A phenylalanine sits on the first helix of our target, offering an aromatic face with an isoleucine on one side and lysines close by. Beyond it, the site spreads over strands bearing arginines and out into several loops. The target is a NUDIX hydrolase from Cytophagia, and we are going to follow a 63-residue minibinder as mutations are tried against it. All the structures and outcomes here are a model's predictions, and none comes from an experiment.

Here is the target: MQSEEILQKFGNKLRVRVCGICIQDDKVLLVNLRHVTRTGDLWCPPGGGMQVGETAPETLIREFEEETGLKIEVGEFMFVNEFTGNSLHAVELFFRVTILGGVLRKGYDPELAQQVLEDVAFLSFEEIHRFQQEELHNLFRYCSSLDELLAIRGYYQLKI

And here is the starting binder: VDEEVVEVDGEEFIDILKELYGDDYEDIMEMLLYALIANIKGELSAYDKKTGKIYQVDIDINQ

Folding the sequences together gives this model.
């Protein structure tokens, strides 16, 4: 078992991530994580892990500013995606967000020797459709248009 | 620099993350695990921009 050391060290805990769906001019705000997939990159909504003592909206506001430079208002809750498998357990909470201010820019952590976040952009669904599924967050398996994205509600389980 | 994929085991992958990210490696592993959950089907990847190498480890996430 090639990955047993990783699962022994990082498995056996519940993880909660908060993600923001941000729309401007019929485009979706996504961040690109370099070389985290088989095909190279992963485009996903901005967001991050909840910390003890921080609410889901507080987490999302902090992560959006860190990753994109934008100040946001957290709007309606949309949906949950839950994953379990081989001691990994994650719950992703998706909220609609709107921009209050700031200037869009790629996040940067000066303490990191190299950055994982490589880009931030508003992408149309035409642009999103040009990527392979391996390059996109799995939420795009639930929608193929902006209207379908904005209509996602409920509880989902993605298993491999 | 050409991107080269290097398959490693879990212990090697952790050591590589420590080399690439120092004391932040645990936070980076958390991000990579979320990427696996978000899209990746059974692998983690880490890029070393100095060498152009992509290190990959298979993760058996089926129970």
């Amino acid at each position: 078992m090639q990955s047993e050391e990783i699962l022994q060290k990082f498995g056996n805990k519940l993880r909660v991530r908060v993600c923001g769906i941000c729309i401007q001019d019929d485009k979706v705000l996504l961040v690109n994580l370099r070389h985290v997939t088989r095909t190279g990159d992963l485009w996903c909504p901005p967001g991050g892990g909840m910390q003890v003592g921080e609410t889901a909206p507080e987490t999302l506001i902090r992560e959006f500013e860190e990753e994109t430079g934008l100040k946001i208002e957290v709007g309606e809750f949309m949906f949950v995606n839950e994953f379990t498998g081989n001691s990994l357990h994650a719950v992703e909470l998706f909220f609609r967000v709107t921009i209050l201010g700031g200037v869009l820019r790629k996040g940067y952590d000066p303490e990191l020797a190299q950055q994982v976040l490589e880009d931030v952009a508003f992408l149309s669904f035409e642009e999103i459709h040009r990527f392979q599924q391996e390059e996109l967050h799995n939420l795009f398996r639930y929608c193929s248009s902006l209207d379908e994205l904005l209509a996602i509600r409920g509880y989902y389980q993605l298993k491999i | 620099v050409d991107e080269e994929v290097v398959e490693v085991d879990g212990e090697e992958f952790i050591d590589i993350l420590k080399e690439l990210y120092g004391d932040d490696y645990e936070d980076i592993m958390e991000m990579l695990l979320y990427a696996l959950i978000a899209n990746i089907k059974g692998e983690l990847s880490a890029y070393d921009k100095k060498t152009g190498k992509i290190y990959q480890v298979d993760i058996d996430i089926n129970q």

That phenylalanine is the target's F10. The binder's first helix lies against the helix that carries it, while its second helix runs past F10 toward the target's R15, R17 and N138. A script picks the mutations, always in the binder, and each mutant is compared with the best design so far, which I'll call the baseline.

We begin with Y21H and E26D. The binder's Y21 rests on the target's Q114 and V116 and hydrogen bonds to Q114, while E26 leans on F10. This variant is predicted to bind the target worse. It cannot be placed reliably, so we have no new contacts to inspect. Both side chains get shorter and may fail to reach their partners.

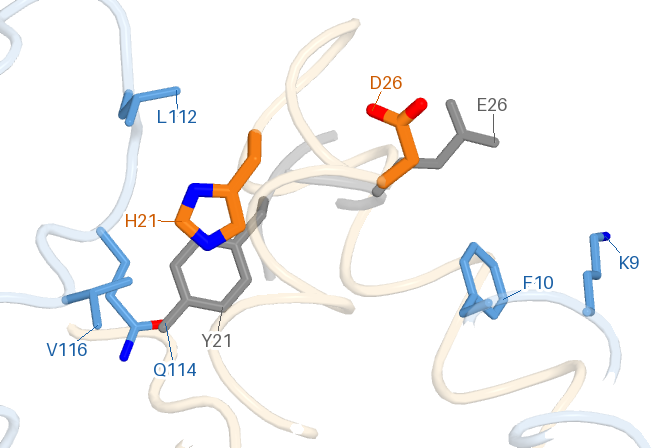
Y21H and E26D, with old side chains gray, new ones orange, and target residues including F10, Q114 and V116 blue. Only one of the repeated predictions is pictured each time, with dashes for its possible hydrogen bonds; the text follows the consensus of the predictions, so the two can differ.

Let's talk about K41S, in the loop after the second helix, where the lysine only grazes the target's I160. It helps predicted binding and becomes the baseline. Serine has no lasting contact itself, but its neighbour I40 now reaches the target's L158, and the binder's N39 rearranges its hydrogen bonds. Perhaps a small residue lets this loop settle better.

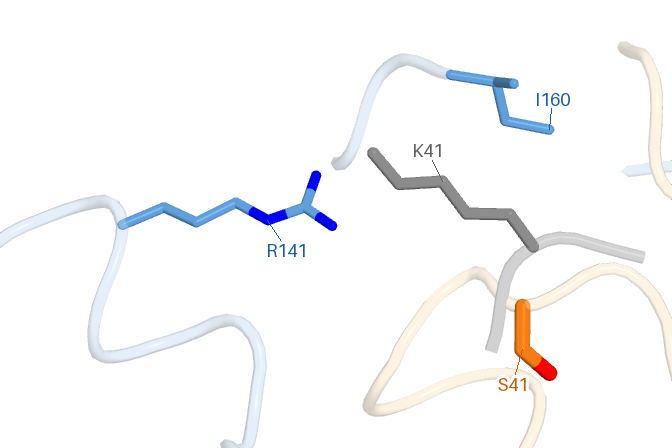
K41S, with the target's R141 and I160.

Consider V57Y, on the third strand, where valine sits against the target's Q2 and I6. The model expects this to worsen binding greatly, and finds no trustworthy placement for the mutant. A plausible reading is that tyrosine is too bulky to fit comfortably beside the target's first helix.

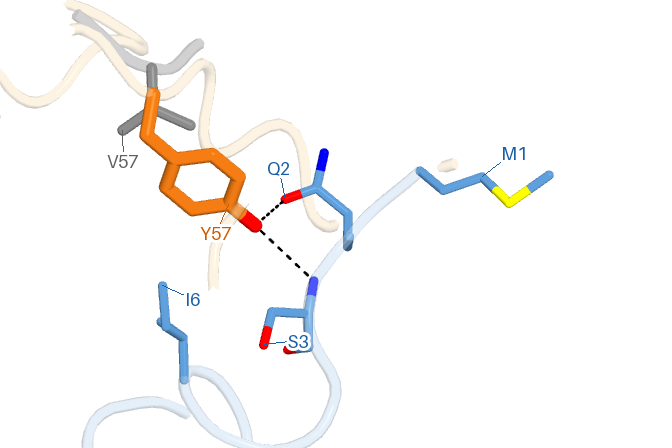
V57Y, with the target's Q2, S3 and I6.

Now the binder is altered by N39S, at the end of the second helix. The asparagine touches the target's T37 and E134 and hydrogen bonds to the E134 backbone. The modelled grip tightens, and we carry this forward. Serine keeps only the packing on E134, while the binder's Y34 gains contact with the target's L33, and E43 forms a salt bridge to the target's R38. The benefit may come from giving other residues room to engage.

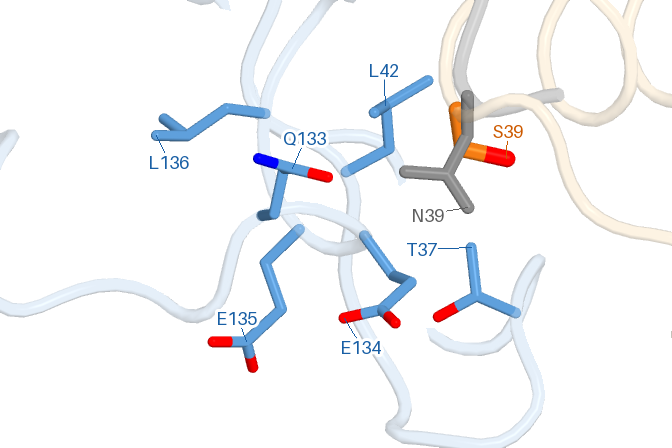
N39S, with the target's T37, L42 and E134.

V57Y comes up again on this new baseline, where the valine touches just the target's I6. With it, the binder is predicted to grip far worse. This time we can see the tyrosine touching I6 and hydrogen bonding to the target's S3, while the binder's E11 and F13 lose the target's E5 and I6. The ring seems to pry the two first helices apart.

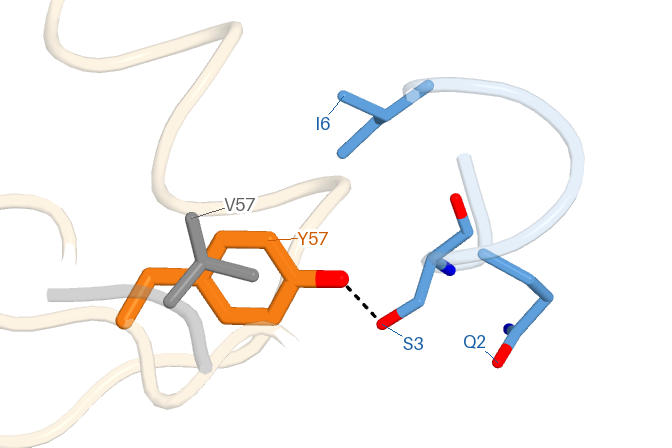
V57Y, beside target residues Q2, S3 and I6.

The next mutant pairs I14K with V57T. Both old residues touch the target's I6, and I14 also touches E5. This variant binds far worse in the prediction. Lysine merely brushes the target's K9, threonine hydrogen bonds to S3, and neither covers I6. Losing that hydrophobic cover is the likely cost, though we cannot divide it between the mutations.

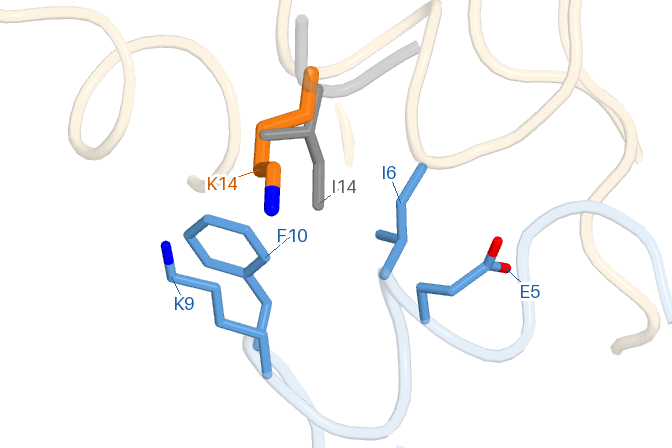
I14K, with the target's E5, I6, K9 and F10.

Let's look at two loop mutations, I40W and K49S. The isoleucine lies among the target's N138, R141, L158 and I160, and the lysine rests on Q114, bonding to it through its own backbone. Predicted binding hardly changes, so the baseline stays. Tryptophan keeps those partners and adds the target's K159, while serine trades packing for another hydrogen bond to Q114. Both positions appear tolerant.

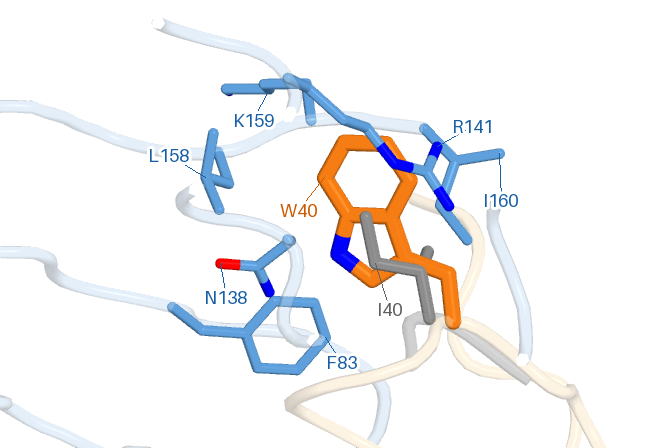
I40W, with target residues including N138, R141, K159 and I160.

Consider E11H with L20N, both in the first helix. E11 sits against the target's like-charged E5, and L20 skims A113 and Q114. Together they tend to leave computed binding alone, and are not kept. Histidine hydrogen bonds to E5 and asparagine finds no regular partner, while the binder's Y21, Y47 and K49 lose their hydrogen bonds to Q114. Relief from repulsion may offset those losses, or neither may matter much.

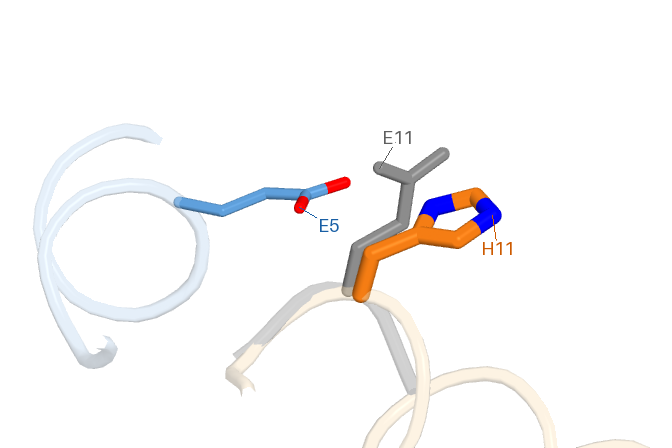
E11H, with the target's E5.

Next the binder is altered by Y34D and S39Y. Y34 nestles against the target's R17, L33, C44 and H137, and S39 touches E134. The predicted grip loosens sharply. Aspartate makes salt bridges to the target's R15 and R17, and the new tyrosine touches T37 and E134. Those salt bridges may be poor payment for the ring's broad packing, or bulk at position 39 may be the trouble.

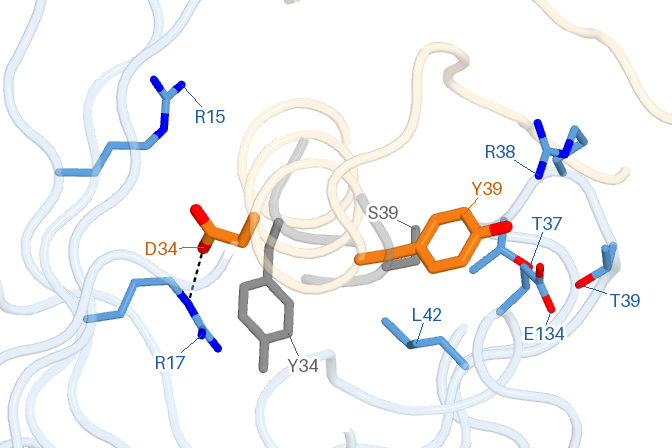
S39Y and Y34D, with target residues including R15, R17, T37 and E134.

Now take D24F and Q56D. D24, early in the second helix, touches the target's L112 near the like-charged E111, and Q56, on the third strand, just reaches T37 and R38. With these mutations, the binder is expected to grip far worse. Phenylalanine lies on E111 and L112, and aspartate pairs with R38. But the binder's Y25, I28 and L33 lose the target's K9, L112 and L88, respectively, which suggests that the second helix has been unseated.

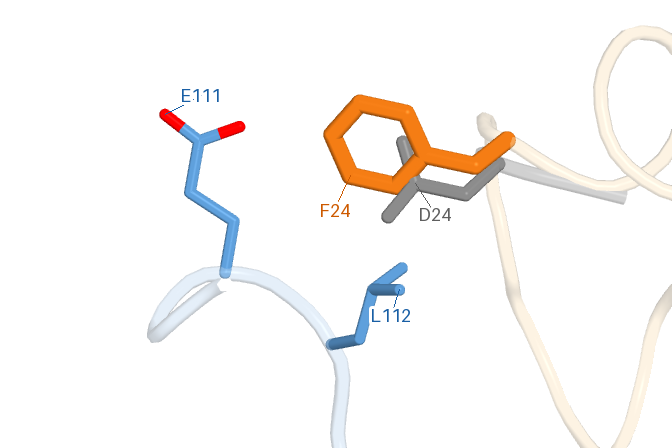
D24F, with the target's E111 and L112.

I40S changes the isoleucine lying among the target's N138, R141, L158 and I160. This variant is predicted to bind about as well, and the baseline stands. Serine hydrogen bonds to N138 and still touches I160. With little difference from either a large or a small replacement, the packing at position 40 seems dispensable.

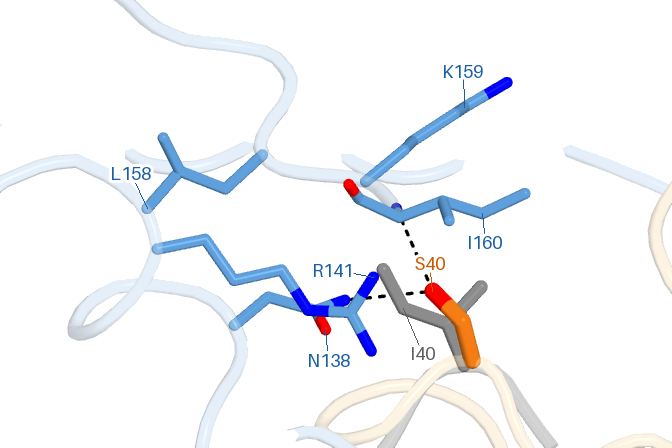
I40S, with target residues including N138, R141 and I160.

Let's talk about L33I and I54R. The binder's L33, in the second helix, touches the target's F10 and L88, while I54, on the third strand, has no consistent partner. The pair helps modelled binding and joins the baseline. Isoleucine keeps F10 and exchanges L88 for R15, and arginine hydrogen bonds to the backbone of the target's T37 and R38. The binder's E43 and S45 also gain hydrogen bonds to that loop's backbone. A better hold there could explain the gain, although neither mutation is tested alone.

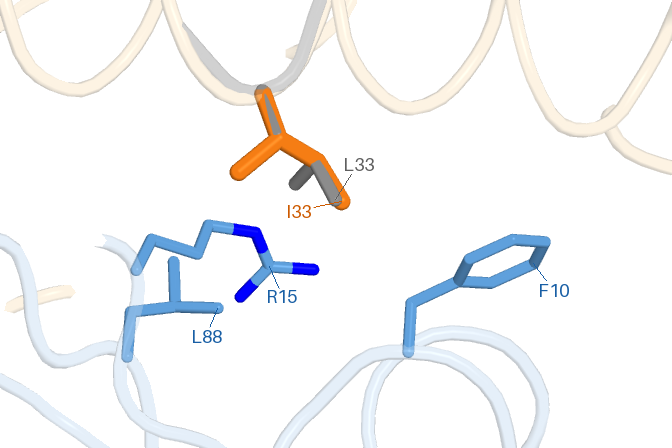
L33I, with the target's F10, R15 and L88.

Consider I61L, in the binder's tail, where isoleucine touches the target's F83 and I160. It leaves predicted binding about where it was and is not kept. Leucine has the same partners, and the binder's I37 and Q63 pick up the target's L88 and N86. This patch apparently accepts either hydrophobic shape.

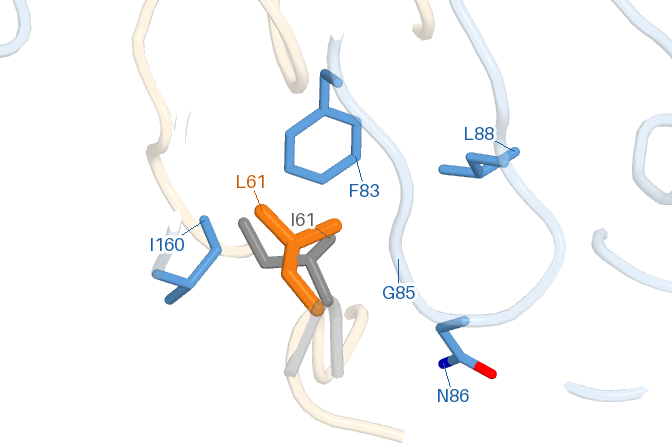
I61L, with target residues including F83, L88 and I160.

The second helix is now altered by D24N and A35Y. D24 touches the target's L112 near E111, and A35 sits on V36. The computed grip loosens. Asparagine keeps L112 without the charge repulsion, and tyrosine spreads over the target's L33, V36 and L42. Meanwhile the binder's Y34 loses the target's L33, and contacts along the first helix slip. The new ring may be crowding its neighbour, but D24N could contribute too.

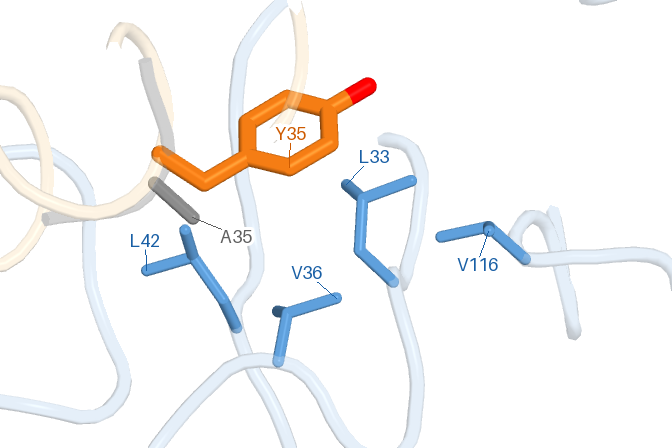
A35Y, with the target's L33, V36, L42 and V116.

Here come E43I and N62S. E43, on the second strand, holds the target's R38 through packing, a salt bridge and a hydrogen bond to its backbone, while N62 in the tail grazes N86 and I160. With these, the binder is predicted to grip better, and we keep both. Isoleucine lies against T37 and R38, and S62 remains at the fringe. The binder's S41 gains a backbone hydrogen bond to R38, although R54 loses its bond to T37. Nonpolar packing may suit this loop better than an exposed salt bridge, but the pair shares the credit.

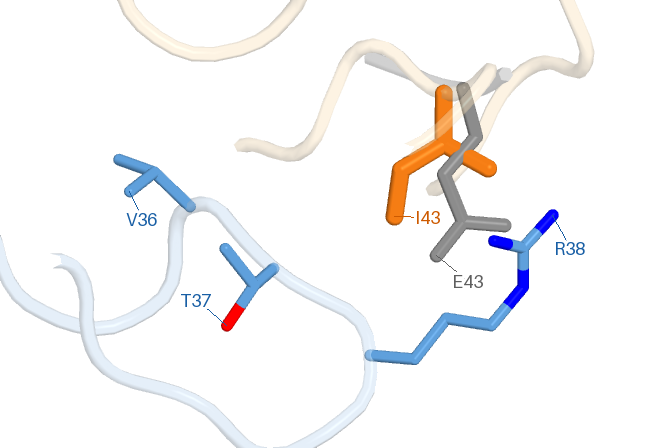
E43I, with the target's V36, T37 and R38.

The next mutant carries R54W and S62Y. In this baseline R54 rests on the target's H35, and S62 skims G85 and N86. The variant binds worse in the model. Tryptophan touches H35 and G40, and tyrosine reaches the target's I160, but the binder's E3 loses a hydrogen bond to H35 and D9 loses contact with Q2. Accommodating the rings may disturb more than it adds.

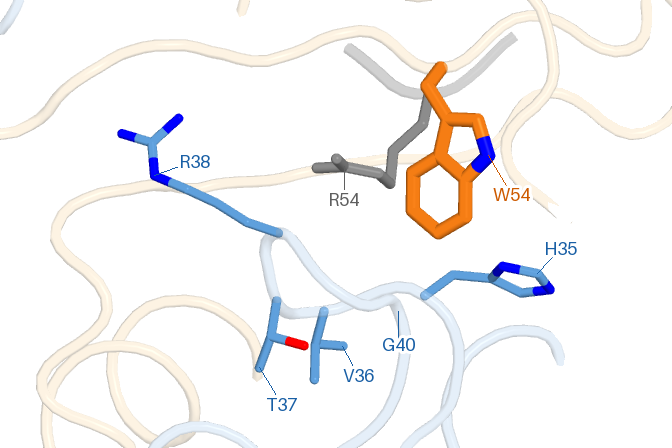
R54W, with target residues including H35, R38 and G40.

Let's turn to L32E, in the middle of the second helix, where leucine only brushes the target's V36. It hurts predicted binding. Glutamate brushes V36 too, so the local contacts don't explain why. Further off, the binder's Y25 and E26 lose hold of the target's K9. Perhaps a charge in this hydrophobic stretch shifts the helix.

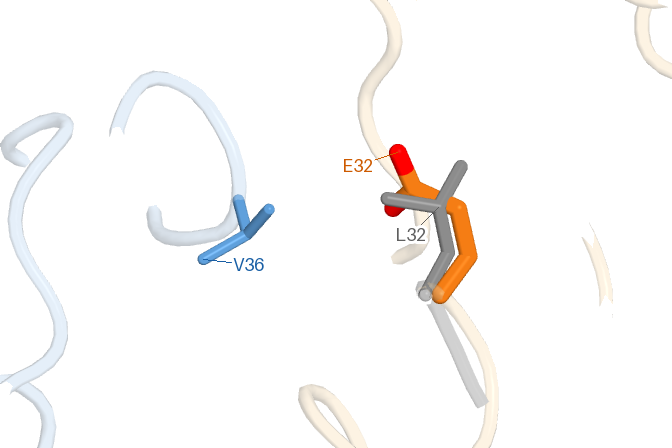
L32E, with the target's V36.

Consider Y21S with Q63W. Y21 lies against the target's Q114 and hydrogen bonds to it, while the terminal Q63 touches T84 and bonds to its backbone. The pair is expected to worsen binding greatly. Serine scarcely reaches Q114, tryptophan moves to the target's I160, and Y25 and E26 again lose the target's K9. Giving up holds at separate edges of the site probably unsettles the fit.

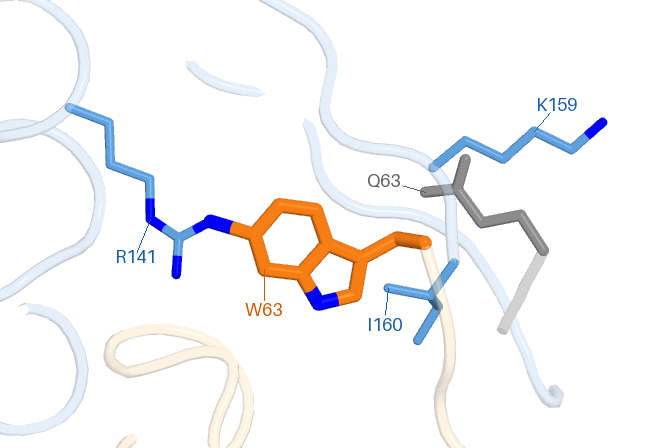
Q63W, with the old binder laid onto the new pose beside the target's R141, K159 and I160.

Now the first helix is altered by G10T and Y21K. G10 shares a backbone hydrogen bond with the target's Q2, and Y21 holds Q114. The predicted grip is much loosened. Threonine touches Q2 and I6 without that bond, lysine turns to the backbone of the target's E111, and the binder's F13 loses I6. A side chain at position 10 may block a close approach, and the missing tyrosine may cost as well.

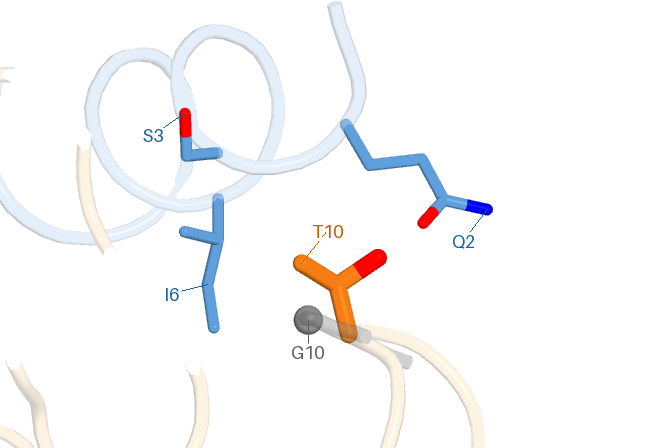
G10T, with the target's Q2, S3 and I6.

The best design overall, then, carries L33I, N39S, K41S, E43I, I54R and N62S. It is predicted to bind far better than the start, and its interface is modelled with confidence.

Here is its sequence: VDEEVVEVDGEEFIDILKELYGDDYEDIMEMLIYALIASISGILSAYDKKTGKRYQVDIDISQ

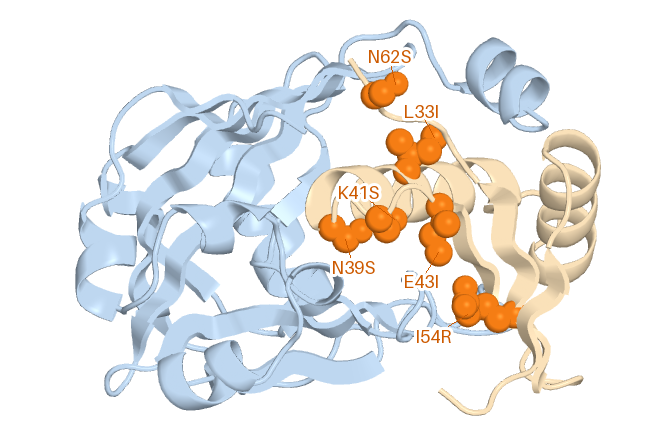
The final complex, with the target pale blue, the binder pale orange, and side chains that differ from the start as orange spheres.

So what does this target want? The predictions favor hydrophobic cover for its I6 and F10, supplied by the binder's F13, I14, M29, I33 and L44, with glycine at position 10 and a compact valine at 57. The binder's E26 and E30 complement the target's K9, K13 and R15. Tyrosine seems preferred at binder position 21, against Q114, and at 34, against R17 and its neighbours, although each is only ever replaced alongside another mutation.

The clearest predicted gains from single mutations come from small serines at binder positions 39 and 41. Along the target's loop from H35 to R38, the predictions favor designs with isoleucine at 43 and arginine at 54, each introduced as part of a pair. There is room for variety at binder position 40, and leucine serves as well as isoleucine at 61.

The predictions argue against tyrosine at binder position 57 and glutamate at 32, and, less cleanly, against lysine at 14 and large rings at 24, 35, 39, 54, 62 and 63. Above all, they discourage adding a hydrogen bond or salt bridge at the expense of the packing along the binder's two helices.